Q: The target is a PadR-family transcriptional regulator from Bacillota, possibly just one domain of it, and the binder is a nanobody.

Target sequence: MNAQFKKGALELCVLSQLALRDQYGYELTENISKEMKLAAGTLYLILKRLRDEEYVETYLVEAGEGPARKYYHLTVKGWAYQEQLKKEWFDFTAAVERLIVSKESK

Starting nanobody: QVQLQESGGGLVQAGGSLRLSCATSTHNLSDYEMAWFRQAPGKEREFVAVLGAISGSTDYANSVKNRFTISRDNAKNTVYLQMNSLKPEDTAVYYCAAQFVPRGRGGGPRKINWGQGTQVTVSS

Where do they meet?

A: All structures and outcomes here come from predictions, and no affinity has been measured. Numbering runs sequentially along each chain, without an antibody scheme.

The nanobody's Glu33, Ala35, Phe37, Phe47, Ile112 and Trp114 cover a target helix bearing Val76, Lys77, Trp79 and Ala80, while its Glu44 pairs with target Lys87. CDR2 lies along the target's Glu54, Glu57 and Tyr59. CDR3 meets the strand carrying His73 and Leu74, and the stretch from Ala19 to Asp22.

Q: What does Pro109 to Asp do in CDR3?

A: The mutant underperforms the starting design in silico. Pro109 only grazes target Leu20, and with Asp the complex cannot be modelled reliably. Proline may help shape the loop, or a carboxylate may be unwelcome beside leucine. The starting design remains the baseline, the design to beat.

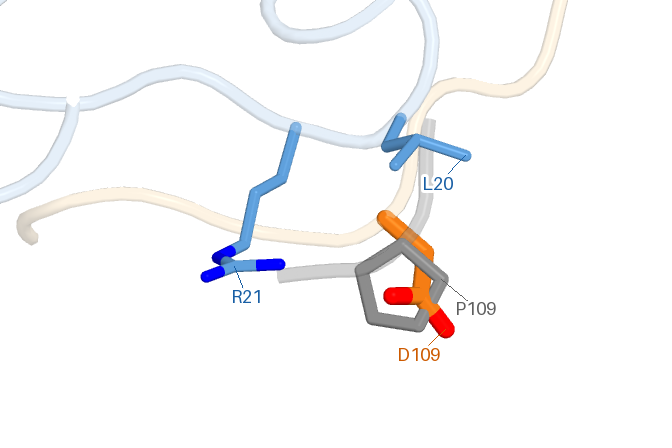
Pro109 to Asp near target Leu20 and Arg21, with the old side chain gray, the new one orange and target residues blue. Dashes in these pictures mark polar contacts in a single prediction; the text follows the consensus of the predictions, so the two can differ.

Q: And Ser55 to Phe, in CDR2?

A: Predicted binding is greatly reduced, so Ser stays. Its hydroxyl hydrogen-bonds to target Glu57, while the mutant has no dependable placement. A phenyl ring cannot supply that bond and is probably too bulky here.

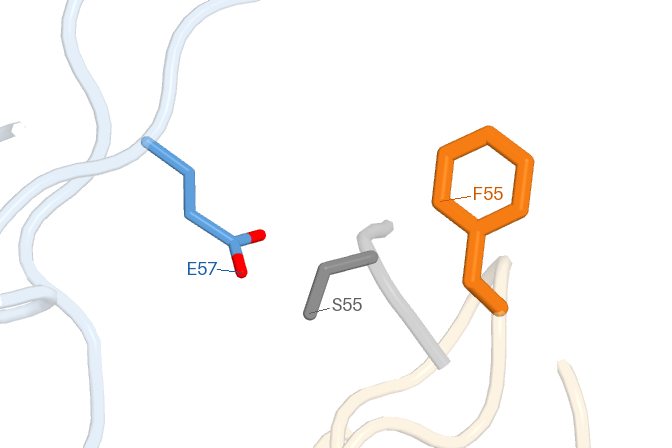
Ser55 to Phe by target Glu57, with the mutant laid onto the earlier pose.

Q: How does Arg110 to Ile fare in CDR3?

A: It outperforms the baseline in silico and is carried forward. Arg touches target Ala19, makes a backbone-to-backbone hydrogen bond with Leu20 and forms a salt bridge with Asp22. Ile gives up the bridge, shifts the backbone bond to Ala19, and nestles against Ala19, Leu74 and Trp79. Elsewhere, the nanobody's Glu44 loses its packing against Lys87. A compact hydrophobic side chain seems to suit these nonpolar neighbours better than a long, charged one.

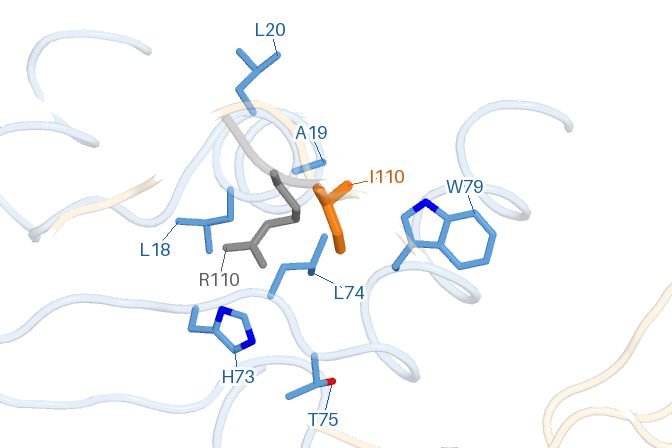
Arg110 to Ile among target residues including Ala19, Leu20, Leu74 and Trp79.

Q: What about Gly108 to Asn, in the same loop?

A: Predicted binding improves, and Asn108 joins the baseline. Gly only brushes target Leu20 and Arg21, whereas Asn makes a main-chain hydrogen bond with the backbone of Asp22. The nanobody's Ile110 moves its backbone bond from Ala19 back to Leu20 and lets go of Leu74 and Trp79. Because the new bonds involve only backbone, the gain may come from how the loop sits.

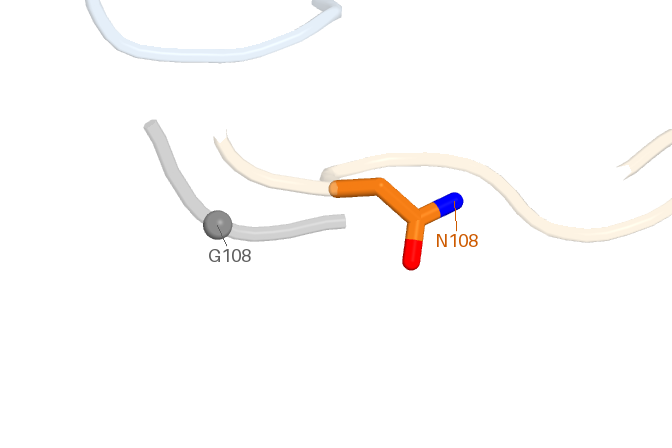
Gly108 to Asn, with the old binder laid onto the new pose and no target residue near enough to draw.

Q: Next door, what happens with Gly107 to Ala?

A: This mutant underperforms in silico and is dropped. Gly sits lightly against target Arg21, Asp22, Tyr59 and Tyr71, and Ala retains all but Arg21. So small a difference hardly explains the result, though the loop may need a backbone shape that glycine adopts more easily.

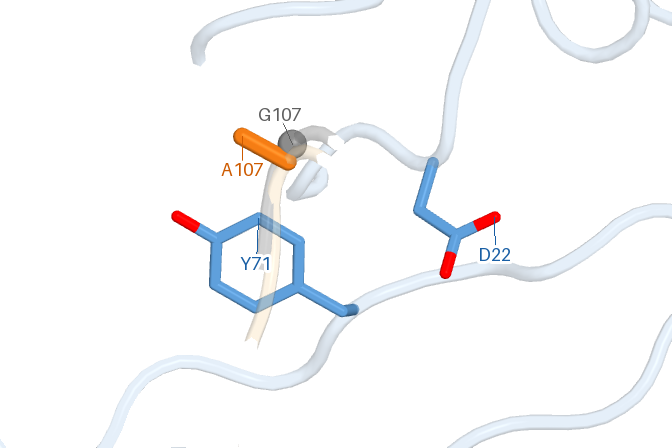
Gly107 to Ala near target Asp22 and Tyr71.

Q: What comes of Asp59 to Pro, in CDR2?

A: Predicted binding is essentially unchanged, and the baseline keeps Asp. That residue forms a salt bridge with target Lys77 but also lies near the negatively charged Glu54. Pro rests against both without any charge, so losing an attraction and a repulsion may roughly cancel out.

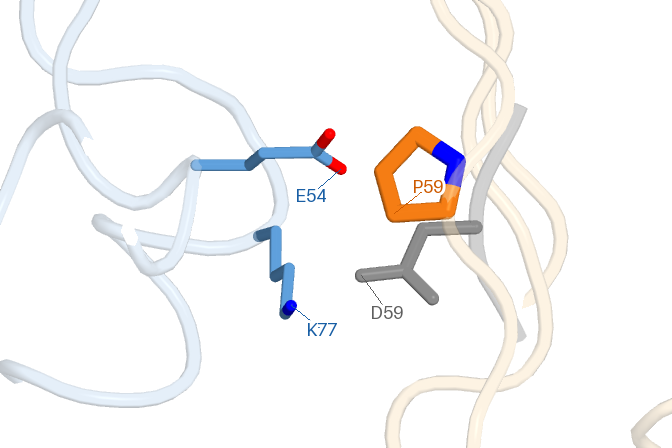
Asp59 to Pro beside target Glu54 and Lys77.

Q: And Ile110 to Met, back in CDR3?

A: It underperforms by a wide margin in silico, so Ile stays. Ile contacts target Ala19, Leu20 and Arg21 and holds the backbone bond to Leu20. With Met, no trustworthy arrangement of the complex emerges, leaving no contacts to explain the drop.

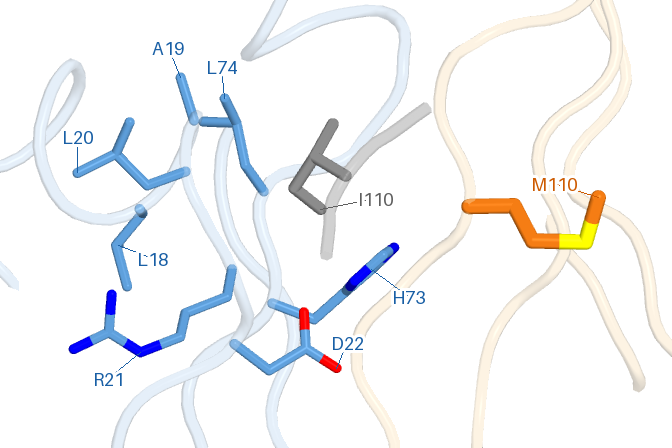
Ile110 to Met near target Ala19, Leu20 and Arg21, with the mutant laid onto the earlier pose.

Q: How does Gly52 to Leu do in CDR2?

A: The mutant outperforms the baseline in silico and replaces it. Gly has no consistent contact with the target, while Leu reaches Glu54, Glu57 and Thr75. The nanobody's Ile54 and Ser55 gain backbone hydrogen bonds to Glu57, and its Ile112 now touches Val76. Leu probably fills a gap and settles CDR2 against the target strand. Even glutamate offers nonpolar carbons for a leucine to lean on.

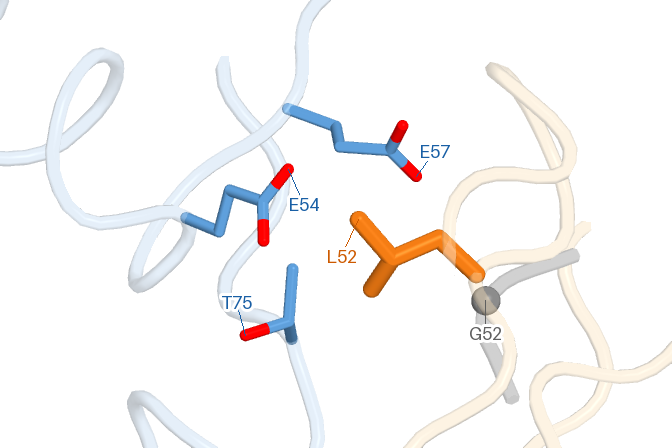
Gly52 to Leu with target Glu54, Glu57 and Thr75.

Q: With Leu52 in place, what does Ile110 to Met do?

A: This time predicted binding holds about level, and Ile is retained. Both residues touch target Ala19 and bond to the backbone of Leu20, but Met trades Arg21 for Leu74 and Trp79. The earlier Met mutant differs only in having Gly52, so a better-seated CDR2 may make this position more forgiving.

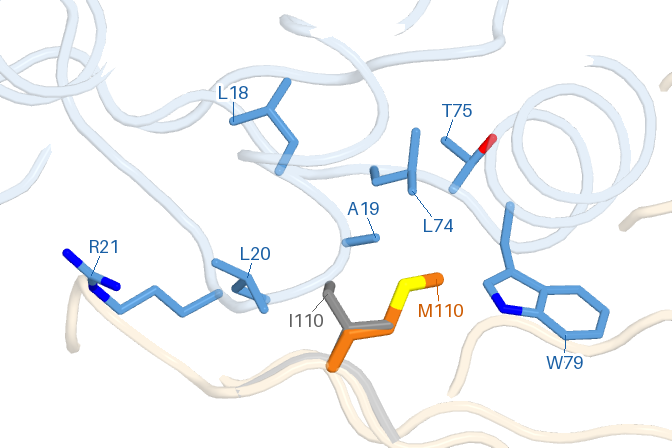
Ile110 to Met among target residues including Ala19, Leu20, Leu74 and Trp79.

Q: What about Asp59 to Thr?

A: There is no clear change in predicted binding, so Asp remains. Thr loses the salt bridge with target Lys77 but still lies against it, and swaps the repulsion from Glu54 for a hydrogen bond. The bridge appears dispensable, yet removing the charge conflict brings no net gain.

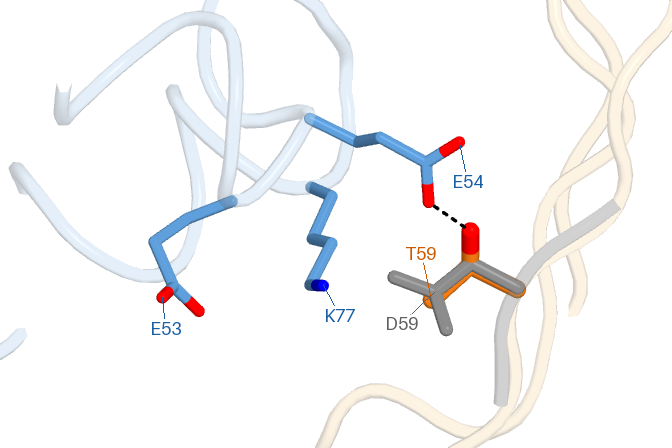
Asp59 to Thr near target Glu53, Glu54 and Lys77.

Q: And the reversal, Asn108 to Gly?

A: It performs on a par with the baseline in silico, and Asn is kept. The backbone bond to target Asp22 disappears, leaving faint contact with Leu20 and Arg21. The nanobody's Ile110 switches its backbone bond from Leu20 to Ala19 and regains Trp79. With Leu52 present, either loop arrangement seems to serve, so the earlier advantage of Asn looks dependent on context.

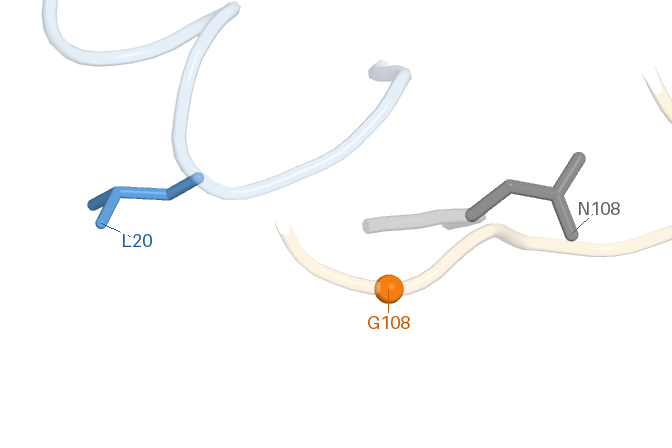
Asn108 to Gly near target Leu20, with the old binder laid onto the new pose.

Q: What does Glu33 to Gln do in CDR1?

A: Predicted binding is sharply reduced, and Glu stays. Both side chains lie against target Thr75 and Val76 and hydrogen-bond to the Val76 backbone. However, Gln lacks the hydrogen bond that Glu makes to His73 in this baseline, and the nanobody's Ile112 loses touch with Val76. The two residues are nearly the same size, which suggests that the carboxylate matters, perhaps because it can accept bonds from both partners at once.

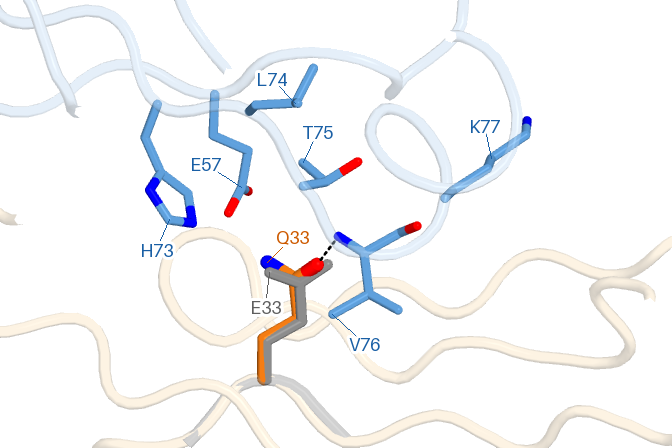
Glu33 to Gln among target residues including His73, Thr75 and Val76.

Q: How does Asp59 to Pro fare alongside Leu52?

A: Here predicted binding is improved, and Pro59 enters the baseline. As before, Pro exchanges the salt bridge and the repulsion for uncharged contact with target Glu54 and Lys77. Now the nanobody's Ser57 also gains a hydrogen bond to Glu54. The gain comes even though its Glu33 sits near the similarly charged Glu57 and its Ile112 leaves Val76.

Since Thr makes no difference and Pro helps only with Leu52, charge removal cannot be the whole story. Proline's rigidity may support the CDR2 arrangement that Leu52 encourages.

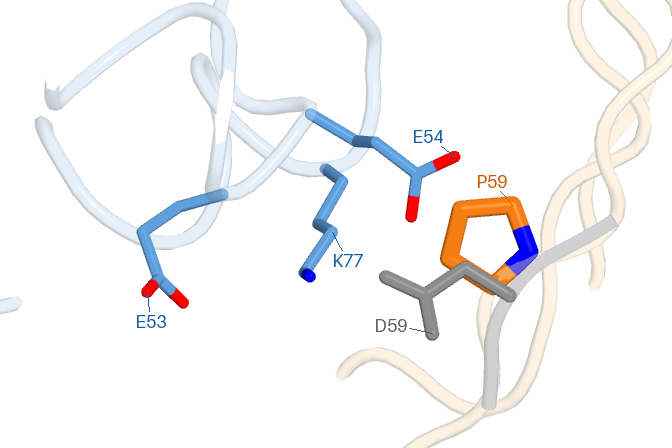
Asp59 to Pro near target Glu53, Glu54 and Lys77.

Q: What follows from Ala35 to Lys, in CDR1?

A: The mutant heavily underperforms in silico and is discarded. Ala sits against target Val76, and with Lys the prediction finds no convincing way to dock the nanobody. A long, charged side chain probably has neither room nor a suitable partner in this hydrophobic contact.

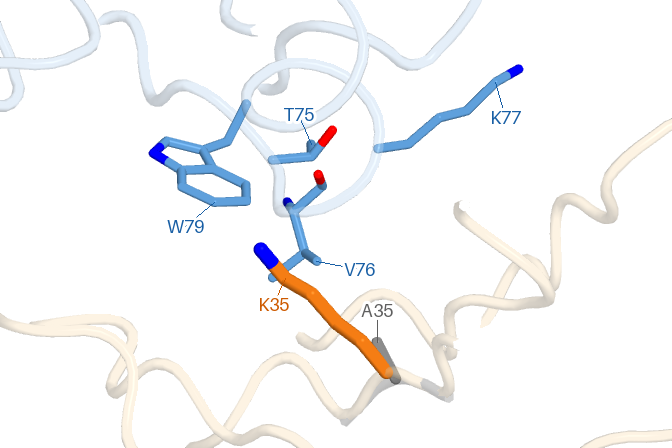
Ala35 to Lys near target Thr75, Val76, Lys77 and Trp79, with the mutant laid onto the earlier pose.

Q: And Ile54 to Leu, in CDR2?

A: Predicted binding is about the same, so Ile stays. Both isomers lie against target Glu57 and Tyr59, although Leu lacks the backbone hydrogen bond to Glu57. Similar nonpolar coverage appears to be enough.

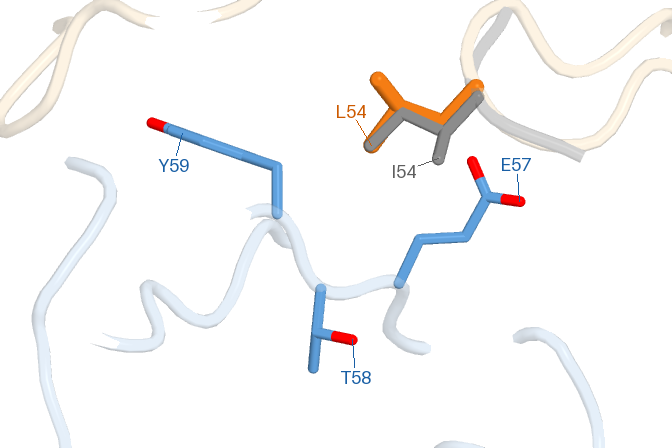
Ile54 to Leu along target Glu57, Thr58 and Tyr59.

Q: What about Arg105 to Tyr, in CDR3?

A: This change leaves predicted binding effectively unchanged and is not adopted. Either residue hydrogen-bonds to target Tyr59 through its own backbone, which probably explains why such different side chains do equally well.

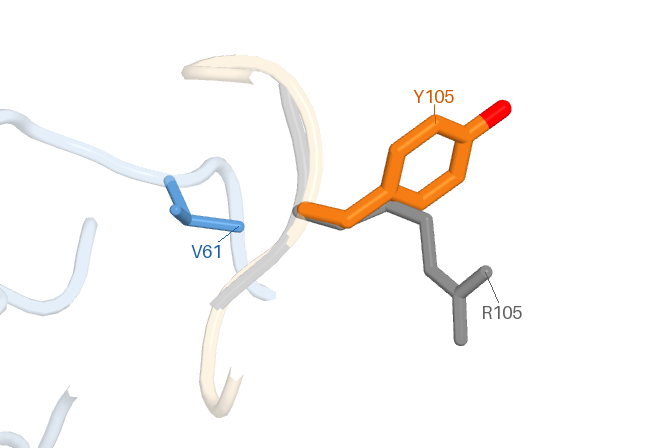
Arg105 to Tyr near target Val61.

Q: How does Leu52 to Phe turn out?

A: It underperforms the baseline in silico, so Leu is kept. Phe retains the contacts with target Glu54, Glu57 and Thr75 and adds Lys77, but the nanobody's Ile54 loses its backbone bond to Glu57. That loss alone is unlikely to explain it, since the Leu54 mutant tolerates it. The ring may overfill a space that Gly leaves empty and Leu fits.

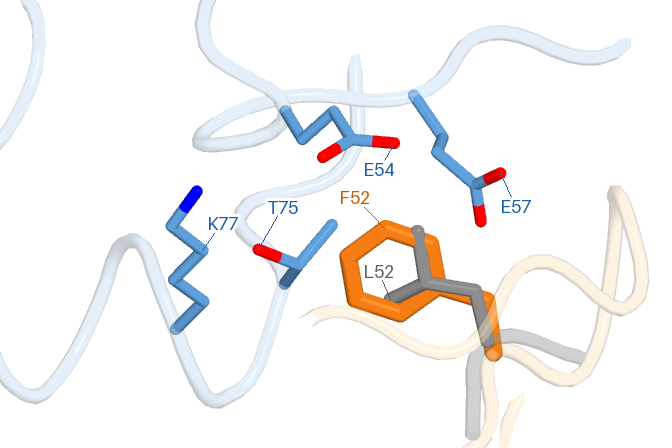
Leu52 to Phe with target Glu54, Glu57, Thr75 and Lys77.

Q: Which design is best overall?

A: The one carrying Gly52 to Leu, Asp59 to Pro, Gly108 to Asn and Arg110 to Ile. It far outperforms the start in silico, with a confidently modelled interface.

Final nanobody: QVQLQESGGGLVQAGGSLRLSCATSTHNLSDYEMAWFRQAPGKEREFVAVLLAISGSTPYANSVKNRFTISRDNAKNTVYLQMNSLKPEDTAVYYCAAQFVPRGRGGNPIKINWGQGTQVTVSS

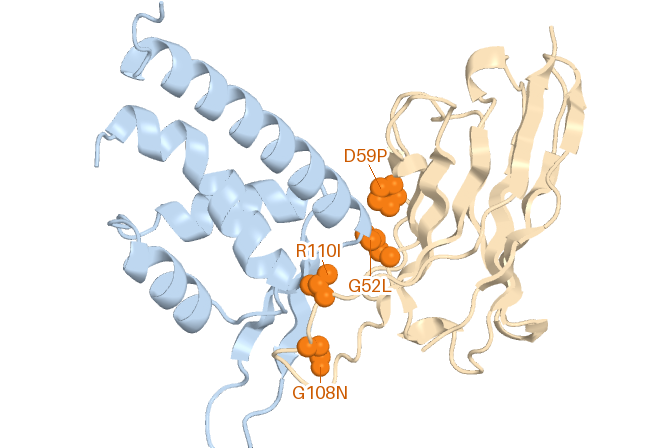
The whole final complex, with the target pale blue, the binder pale orange and side chains that differ from the start as orange spheres.

Q: What does this target want from a binder?

A: Around the target's His73 to Ala80, the predictions favor a carboxylate at binder position 33, bonding to His73 and the Val76 backbone, and small Ala at 35. The nanobody's Phe37, Phe47, Ile112 and Trp114 cover the helix, Gln99 bonds to His73 and Leu74, and Glu44 pairs with Lys87, though no mutant tests these.

Facing the target's Glu54, Glu57 and Lys77, they favor a medium aliphatic side chain at 52, Ile or Leu at 54, a small hydrogen-bond donor at 55 and, alongside Leu52, Pro at 59.

Near the target's Ala19 to Asp22, they favor hydrophobic Ile at 110 and a loop that makes backbone bonds, with Gly107 and Pro109 preserved. Position 105 accepts Arg or Tyr, and Asn108 matters less once Leu52 is present.

The predictions argue against Gln at 33, Lys at 35, Phe at 52 or 55, Ala at 107, Asp at 109, and Met at 110 without Leu52. At both 59 and 110, they favor a well-fitting uncharged residue over the original salt bridge.